A histidine in a short loop between two cysteines is the landmark of this site on a bacterial DUF35 domain-containing protein. Nearby strands carry a mix of charged and nonpolar side chains. The binder is an antibody Fv. All structures and outcomes here are computer predictions, untested by experiment.

Target: MTTQTALREDTFRETPDGFTLLASRCHHCGHVSFPPATLCVACRAEALKPIDLGGRAELLCSTTVHMPSEHFAAGYTVGYVTMPGGQRIFTPLAPADDTPLTPGMPLKLEIAAMWQDDGTDIVAHRFVPDPA

Starting design: VH: QVQLQQSGAELMKPGASVKISCKSTGYNFTKYYLEWIKQRPGHGLEWIGEIEPKKGYSNYNEKFKGKATFTADTSSNTAYMQLSSLTFEDSAVYYCAREIDVIRDDDEYYWGQGTSVTVSS VL: DIVMTQSPSSLSASLGGRVTITCKASQDIDREIGWYQHRPGKGPRLLIHYSHRLQPGIPSRFSGGGSGRDYSFNISNLEPEDIATYYCLQDFIRYTFGGGTKLEIK

Modelled complex:
Amino acid sequence: MTTQTALREDTFRETPDGFTLLASRCHHCGHVSFPPATLCVACRAEALKPIDLGGRAELLCSTTVHMPSEHFAAGYTVGYVTMPGGQRIFTPLAPADDTPLTPGMPLKLEIAAMWQDDGTDIVAHRFVPDPA
Amino acid sequence: QVQLQQSGAELMKPGASVKISCKSTGYNFTKYYLEWIKQRPGHGLEWIGEIEPKKGYSNYNEKFKGKATFTADTSSNTAYMQLSSLTFEDSAVYYCAREIDVIRDDDEYYWGQGTSVTVSS
Amino acid sequence: DIVMTQSPSSLSASLGGRVTITCKASQDIDREIGWYQHRPGKGPRLLIHYSHRLQPGIPSRFSGGGSGRDYSFNISNLEPEDIATYYCLQDFIRYTFGGGTKLEIK
Repeated sequence: MTTQTALREDTFRETPDGFTLLASRCHHCGHVSFPPATLCVACRAEALKPIDLGGRAELLCSTTVHMPSEHFAAGYTVGYVTMPGGQRIFTPLAPADDTPLTPGMPLKLEIAAMWQDDGTDIVAHRFVPDPA
Repeated sequence: QVQLQQSGAELMKPGASVKISCKSTGYNFTKYYLEWIKQRPGHGLEWIGEIEPKKGYSNYNEKFKGKATFTADTSSNTAYMQLSSLTFEDSAVYYCAREIDVIRDDDEYYWGQGTSVTVSS
Repeated sequence: DIVMTQSPSSLSASLGGRVTITCKASQDIDREIGWYQHRPGKGPRLLIHYSHRLQPGIPSRFSGGGSGRDYSFNISNLEPEDIATYYCLQDFIRYTFGGGTKLEIK
């Protein structure tokens, strides 16, 4: 029985349709901010509304990070994905062993345990190949 | 229990101004945008605009710029809409409403009871 | 700004029947649409948000769907309490109501 906590609690949520990333839409100009924001970077208005970005995306580009971090050995994958509304999101990726990452491929959102702190799973978003 | 209580009906002359109040109870007034909606007989509903009560930032429907002005008083949890230079087309029922916030998982959109404004000579 | 074209403007249907109301947006609104019920003498009541998500306490005979620019709202198994005017509302950028649909039960 492992308790869980989100690495960043305001970036995703569960809906009846599955998990979704969270963003803000400026109610004045329509600019979408991820992560959610209180100030629009495009027009400086403070009338931003929460929205769901969904859990589907396409791969734009990826790279392997060769510098280890506190919680990850070298060789983990990150990249940019394009959401259905055109937003480009920098995100961890989890490629499958037998499915190479290629630009344009369909991806789906996954909420996964990334590491453990004192018996608590730290969960965060990532994108994985979405076999059709 | 969330409640939006609006001020009473107004009978006005053309050219005058009127101020409608909307008093909020049962929730944190500064955390939600407050919407203003017009209902003319036979014309359905029309969004006038919204106000963020803490800082007073307002976002207006272009049709109502210069007609409607929003203010909010956080000490009394009351929002106001002033309509200026009244014409017969301003005769309507006016609603205030609190919007849904999907991030806070708030499950209700709350409306005031409406304020009838009648403009006649 | 965004125009919401709601059809039809009025409907007449039988108890126990089914009706469909549509709204077409002037641009893609990414399912940022709600459906309101406005009964005489009452304030408007939100039934559905985000195109298809039913509000708590709303019967499942109400449903919605669609994406992009084209959205629909359905009432099945019509009851006398469903006599009302129904509106779509886009909340993608600002707010725009559709023209409304007056439902009568014959």

Binder residues take the prefix H: (heavy) or L: (light), and target residues take none. Numbering is sequential along each chain, not an antibody scheme. Initially, H:E50 and the CDR-L3 backbone hydrogen-bond to the histidine, H27, while H:E35, H:E50 and H:E99 form salt bridges with K49.

Trial 1 makes H:Y33F, H:D101I, H:V102Y and L:R53S. H:Y33 hydrogen-bonds to the E46 backbone and rests on A47 and K49, while H:D101 grazes P50 and H:V102 grazes R13. L:R53, near the like-charged R13, touches T15 and pairs with D17 and D52. The variant is predicted to bind about as strongly as the starting design, which stays the working design. H:F33 keeps only A47, and the other new residues make no steady contact, so the lost polar bonds may be worth little.

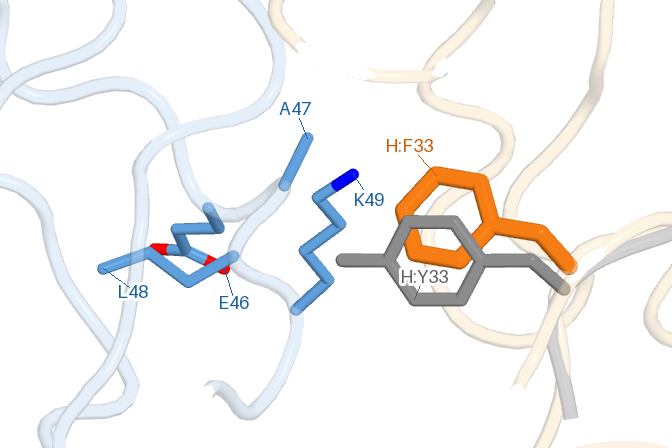
H:Y33F beside E46, A47 and K49, with the old side chain gray, the new one orange and target residues blue. The close-ups each come from a single predicted structure, whose polar contacts are dashed; only those that persist from model to model count as bonds in the text.

Trial 2 combines H:K55D, H:I103N, L:I93V and L:R94S. H:K55 brushes E46, H:I103 lies on P50, L:I93 lies on G30, and the L:R94 backbone bonds to H27. Predicted binding is weakened, and the edits are dropped. No reliable pose emerges, though an acid near E46 and less nonpolar surface at P50 are plausible liabilities.

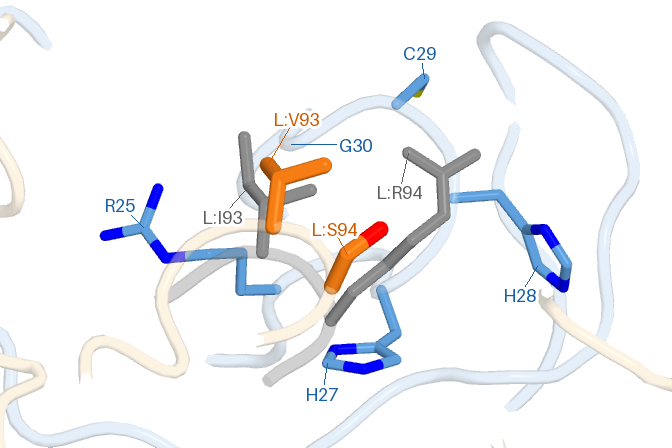
L:I93V and L:R94S near R25 and the loop from H27 to G30.

Trial 3 tests H:E99D, H:I100L, H:V102P and L:R94G. H:E99 pairs with K49, H:I100 has no stable contact, H:V102 skims R13, and L:R94 holds H27. Computed binding strength persists at about the same level, so the working design stands. The shorter acid still reaches K49, and the proline brushes P50. Glycine keeps the bonds to H27, as it can because they come from the backbone.

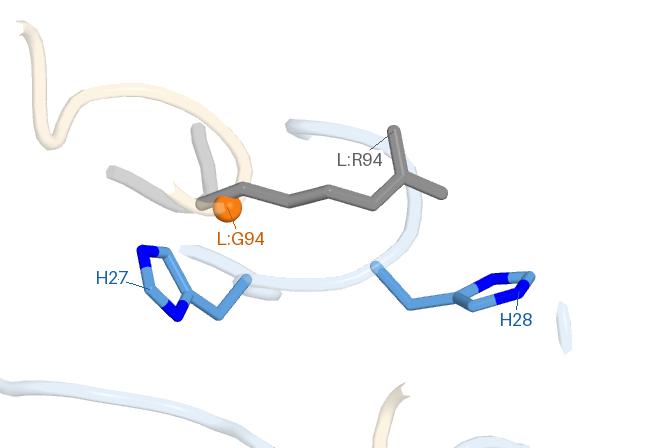
L:R94G beside H27 and H28.

Trial 4 revisits H:Y33F, now with H:I103L and L:Y95S. H:Y33 sits against E46, A47 and K49, H:I103 covers P50, and L:Y95 leans on H27 and hydrogen-bonds to K49. The variant is predicted to bind far more strongly and becomes the working design.

H:F33 retains A47 and K49, H:L103 reaches R13 as well as P50, and L:S95 only grazes H27. Elsewhere, H:N59 meets H28, L:I93 meets C29, and L:D30 pairs with R25. Removing the bulky L:Y95 may let the histidine loop settle in, but no edit can be credited alone.

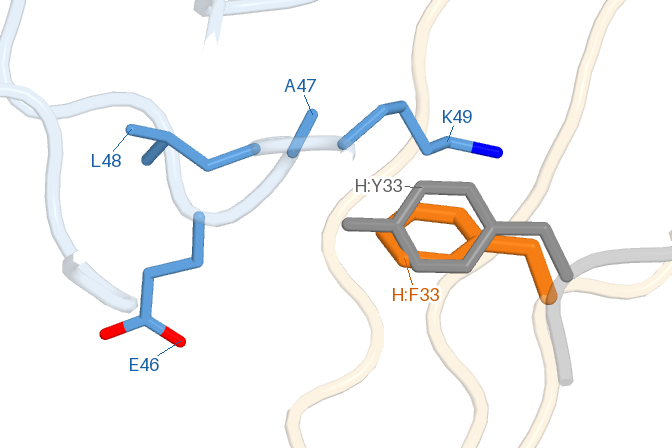
H:Y33F against the stretch from E46 to K49.

Trial 5 introduces H:F33P, L:Y50F, L:F92P and L:R94Q. H:F33 covers A47 and K49, L:Y50 brushes D52, L:F92 rests on R25, and L:R94 bonds to H27 and H28. Predicted binding is greatly weakened, and the set is discarded. There is no trustworthy pose, but the prolines remove aromatic surface and may distort their loops.

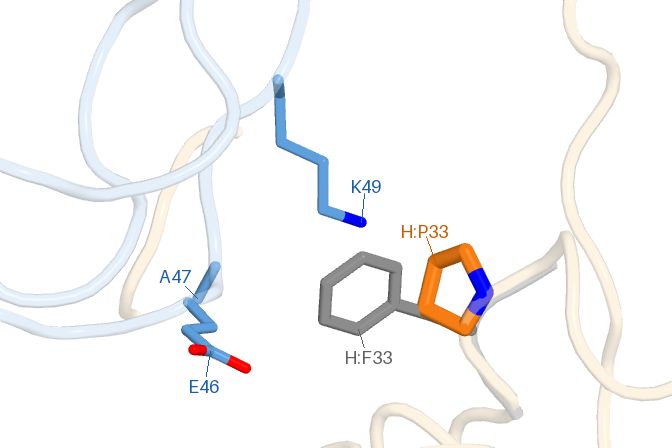
H:F33P overlaid on the earlier design's pose, with E46, A47 and K49.

Trial 6 makes H:L34M, H:K55S and L:R94G. H:L34 has no steady contact, H:K55 now forms a salt bridge with E46, and L:R94 bonds to H27 and H28. Expected binding strength shrinks, so nothing is kept. The methionine makes no lasting contact, the serine scarcely reaches E46, and the glycine keeps only part of the hold on H27. New salt bridges to K49 and R13 apparently do not compensate.

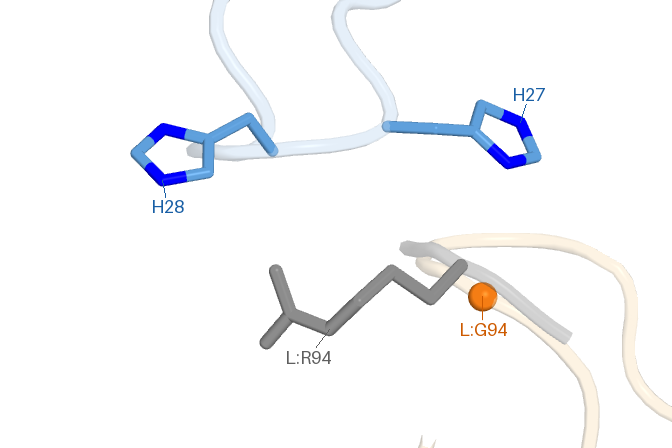
L:R94G with H27 and H28.

Trial 7 brings H:K55Y, H:N59L, L:D91Y and L:S95Q. H:K55 pairs with E46, H:N59 bonds to the H27 backbone and touches H28, L:D91 bonds to H27, and L:S95 grazes it. The variant is predicted to bind less strongly and is set aside. H:L59 lies against both histidines but its side chain cannot hydrogen-bond, L:Y91 bonds to H27 through its backbone, and L:Q95 makes only glancing contact. Losing the E46 salt bridge again may contribute.

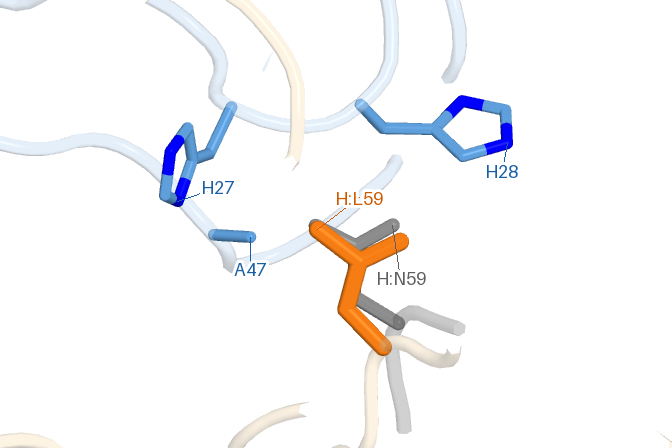
H:N59L among H27, H28 and A47.

Trial 8 tries H:E52D, H:K55S, L:E32Q and L:R94K. H:E52 brushes E46 while H:K55 pairs with it, L:E32 skims R25 and I51, and L:R94 bonds to both loop histidines. Modelled binding is weakened, and the working design stays. L:Q32 settles on R25, but L:K94 keeps only a backbone bond to H27. H:D52 and H:S55 hardly touch E46, and the missing positive charge is again a suspect.

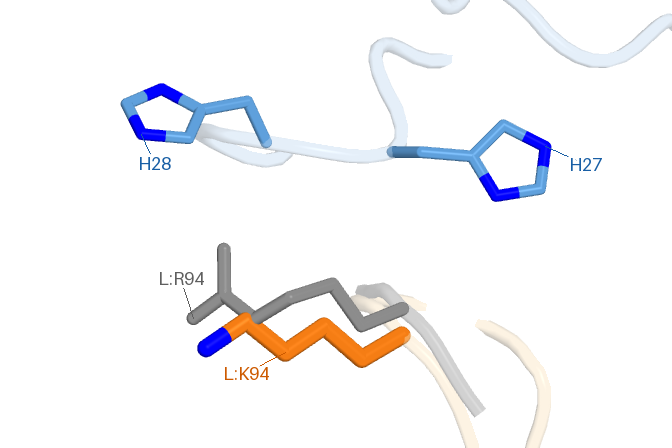
L:R94K next to H27 and H28.

Trial 9 makes H:E50K, L:R53K and L:R94F. H:E50 bridges H27 and K49, L:R53 contacts T15, D17 and D52, and L:R94 bonds to H27 and H28. Predicted binding strength falls sharply, and the edits are dropped. No dependable pose results. The likeliest cause is H:E50K, which would put a positive charge where K49 had an acidic partner.

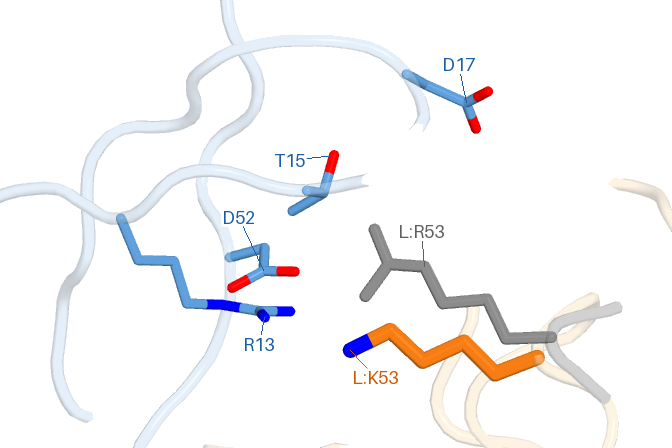
L:R53K among R13, T15, D17 and D52.

Trial 10 combines H:Y57F, H:V102F, L:E32W and L:R94G. H:Y57 lies across A45, E46 and A47, H:V102 has no steady contact, L:E32 skims R25 and I51, and L:R94 bonds to the histidines. The variant is predicted to bind more strongly, and all four edits enter the working design.

H:F57 keeps the tyrosine's footprint, and L:G94 still holds H27. H:F102 and L:W32 close around I51, with the tryptophan also against R25, and H:L103 extends to I51 and D52. Burying the nonpolar I51 plausibly explains the gain, even though the salt bridge from L:D30 to R25 disappears.

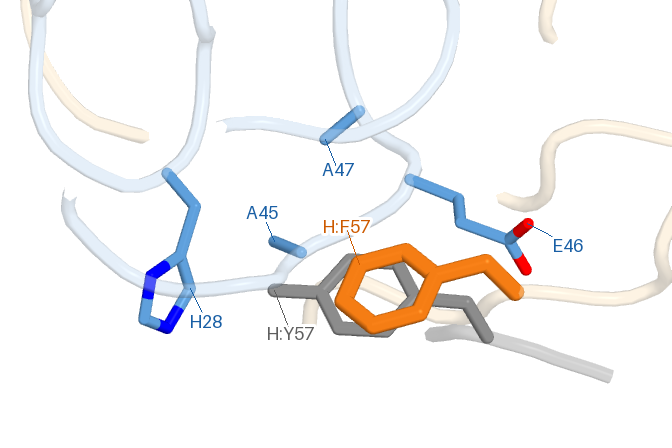
H:Y57F with H28, A45, E46 and A47.

Trial 11 tests H:F57L, L:D91N and L:S95Y. H:F57 spans A45 to A47, the L:D91 backbone bonds to R25 and H27, and L:S95 brushes H27. Computed binding is weakened, so none is retained. L:N91 preserves the backbone bonds and L:Y95 presses on H27, but H:L57 touches only E46, and H:F102 slips from I51 to K49. Leucine seems to cover this stretch less well than a flat ring.

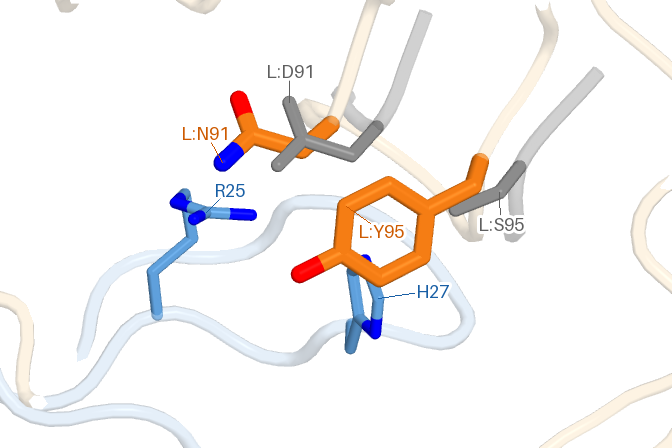
L:D91N and L:S95Y beside R25 and H27.

Trial 12 makes H:E50K, H:N59W, L:F92Q and L:S95P. H:E50 engages H27 and K49, H:N59 rests on H28, the L:F92 backbone bonds to R25, and L:S95 grazes H27. Expected binding strength drops steeply, and the set is rejected. With no reliable pose to inspect, repulsion from K49 is again plausible, as is crowding by the tryptophan.

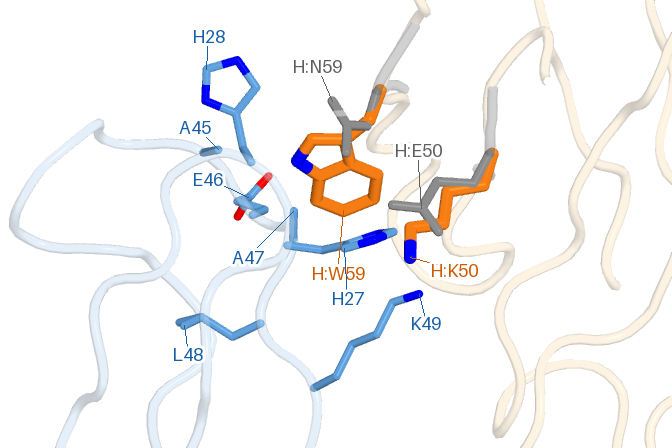
H:E50K and H:N59W overlaid on the earlier design's pose, with H27, H28 and A45 to K49.

Trial 13 joins H:F57L with H:D101Y, L:F92Y and L:S95N. H:F57 covers A45 to A47, H:D101 brushes P50, L:F92 bonds to R25, and L:S95 skims H27. The variant is predicted to bind far less strongly and is not kept. H:Y101 gains packing on P50, and the light-chain contacts at the edited positions persist. H:L57 again loses both alanines, and packing on H27, H28 and R13 slips elsewhere. These changes do not fully explain so large a fall.

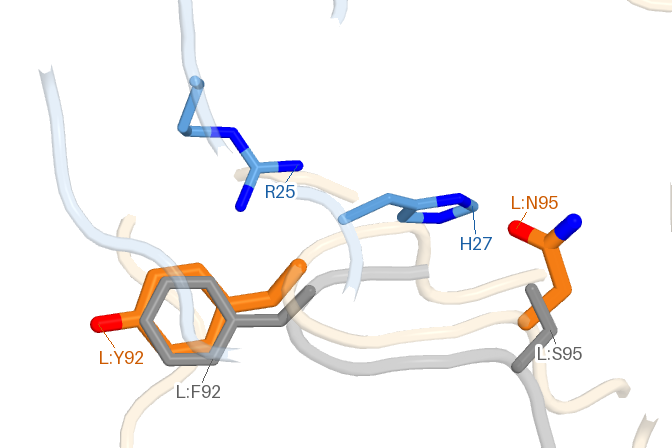
L:F92Y and L:S95N near R25 and H27.

Trial 14 introduces H:F33R, H:E50D, H:N59E and L:I93Q. H:F33 lies on A47 and K49, H:E50 links H27 and K49, H:N59 touches H28, and L:I93 touches C29. Predicted binding is greatly weakened, and the working design stays. No credible pose emerges. Arginine may repel K49, and aspartate may be too short to reach both of the glutamate's partners.

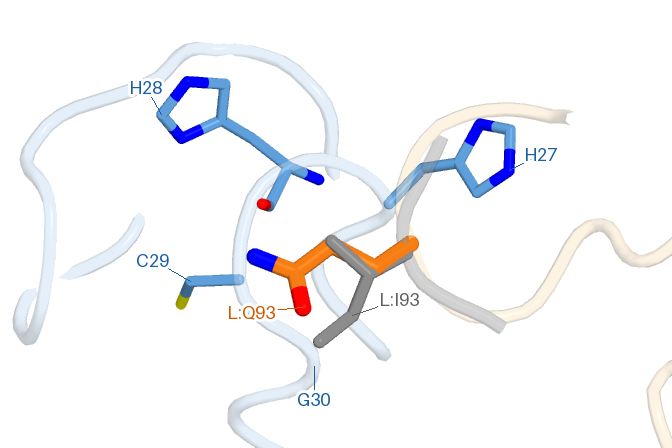
L:I93Q overlaid on the earlier design's pose, beside H27 to G30.

The best design overall comes from trial 10 and carries H:Y33F, H:Y57F, H:V102F, H:I103L, L:E32W, L:R94G and L:Y95S. It is predicted to bind far more strongly than the start, with moderate confidence in the modelled interface.

Final design: VH: QVQLQQSGAELMKPGASVKISCKSTGYNFTKYFLEWIKQRPGHGLEWIGEIEPKKGFSNYNEKFKGKATFTADTSSNTAYMQLSSLTFEDSAVYYCAREIDFLRDDDEYYWGQGTSVTVSS VL: DIVMTQSPSSLSASLGGRVTITCKASQDIDRWIGWYQHRPGKGPRLLIHYSHRLQPGIPSRFSGGGSGRDYSFNISNLEPEDIATYYCLQDFIGSTFGGGTKLEIK

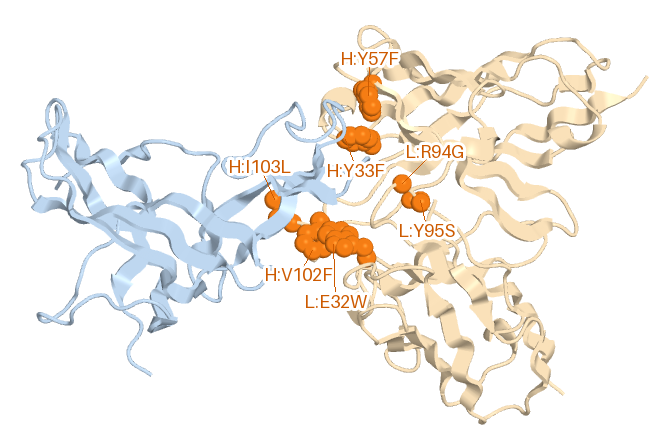
The final complex, target pale blue and binder pale orange, with side chains that differ from the start as orange spheres.

The predictions favor a polar core flanked by nonpolar packing, though every preference is inferred from grouped edits. K49 wants acids: glutamate at H:50, which also holds H27, and glutamate or aspartate at H:99. R25 and H27 take backbone hydrogen bonds from L:91, L:92 and L:94, where glycine can suffice, and a small serine suits L:95.

Around this core, the predictions favor aromatic rings at H:33 and H:57 for the stretch from A45 to K49, and lysine at H:55 beside E46. The patch around P50 and I51 suits phenylalanine at H:102, leucine at H:103 and tryptophan at L:32. The edits to avoid are those that bring positive charge near K49, put proline at H:33 or in CDR-L3, or trade the ring at H:57 for leucine.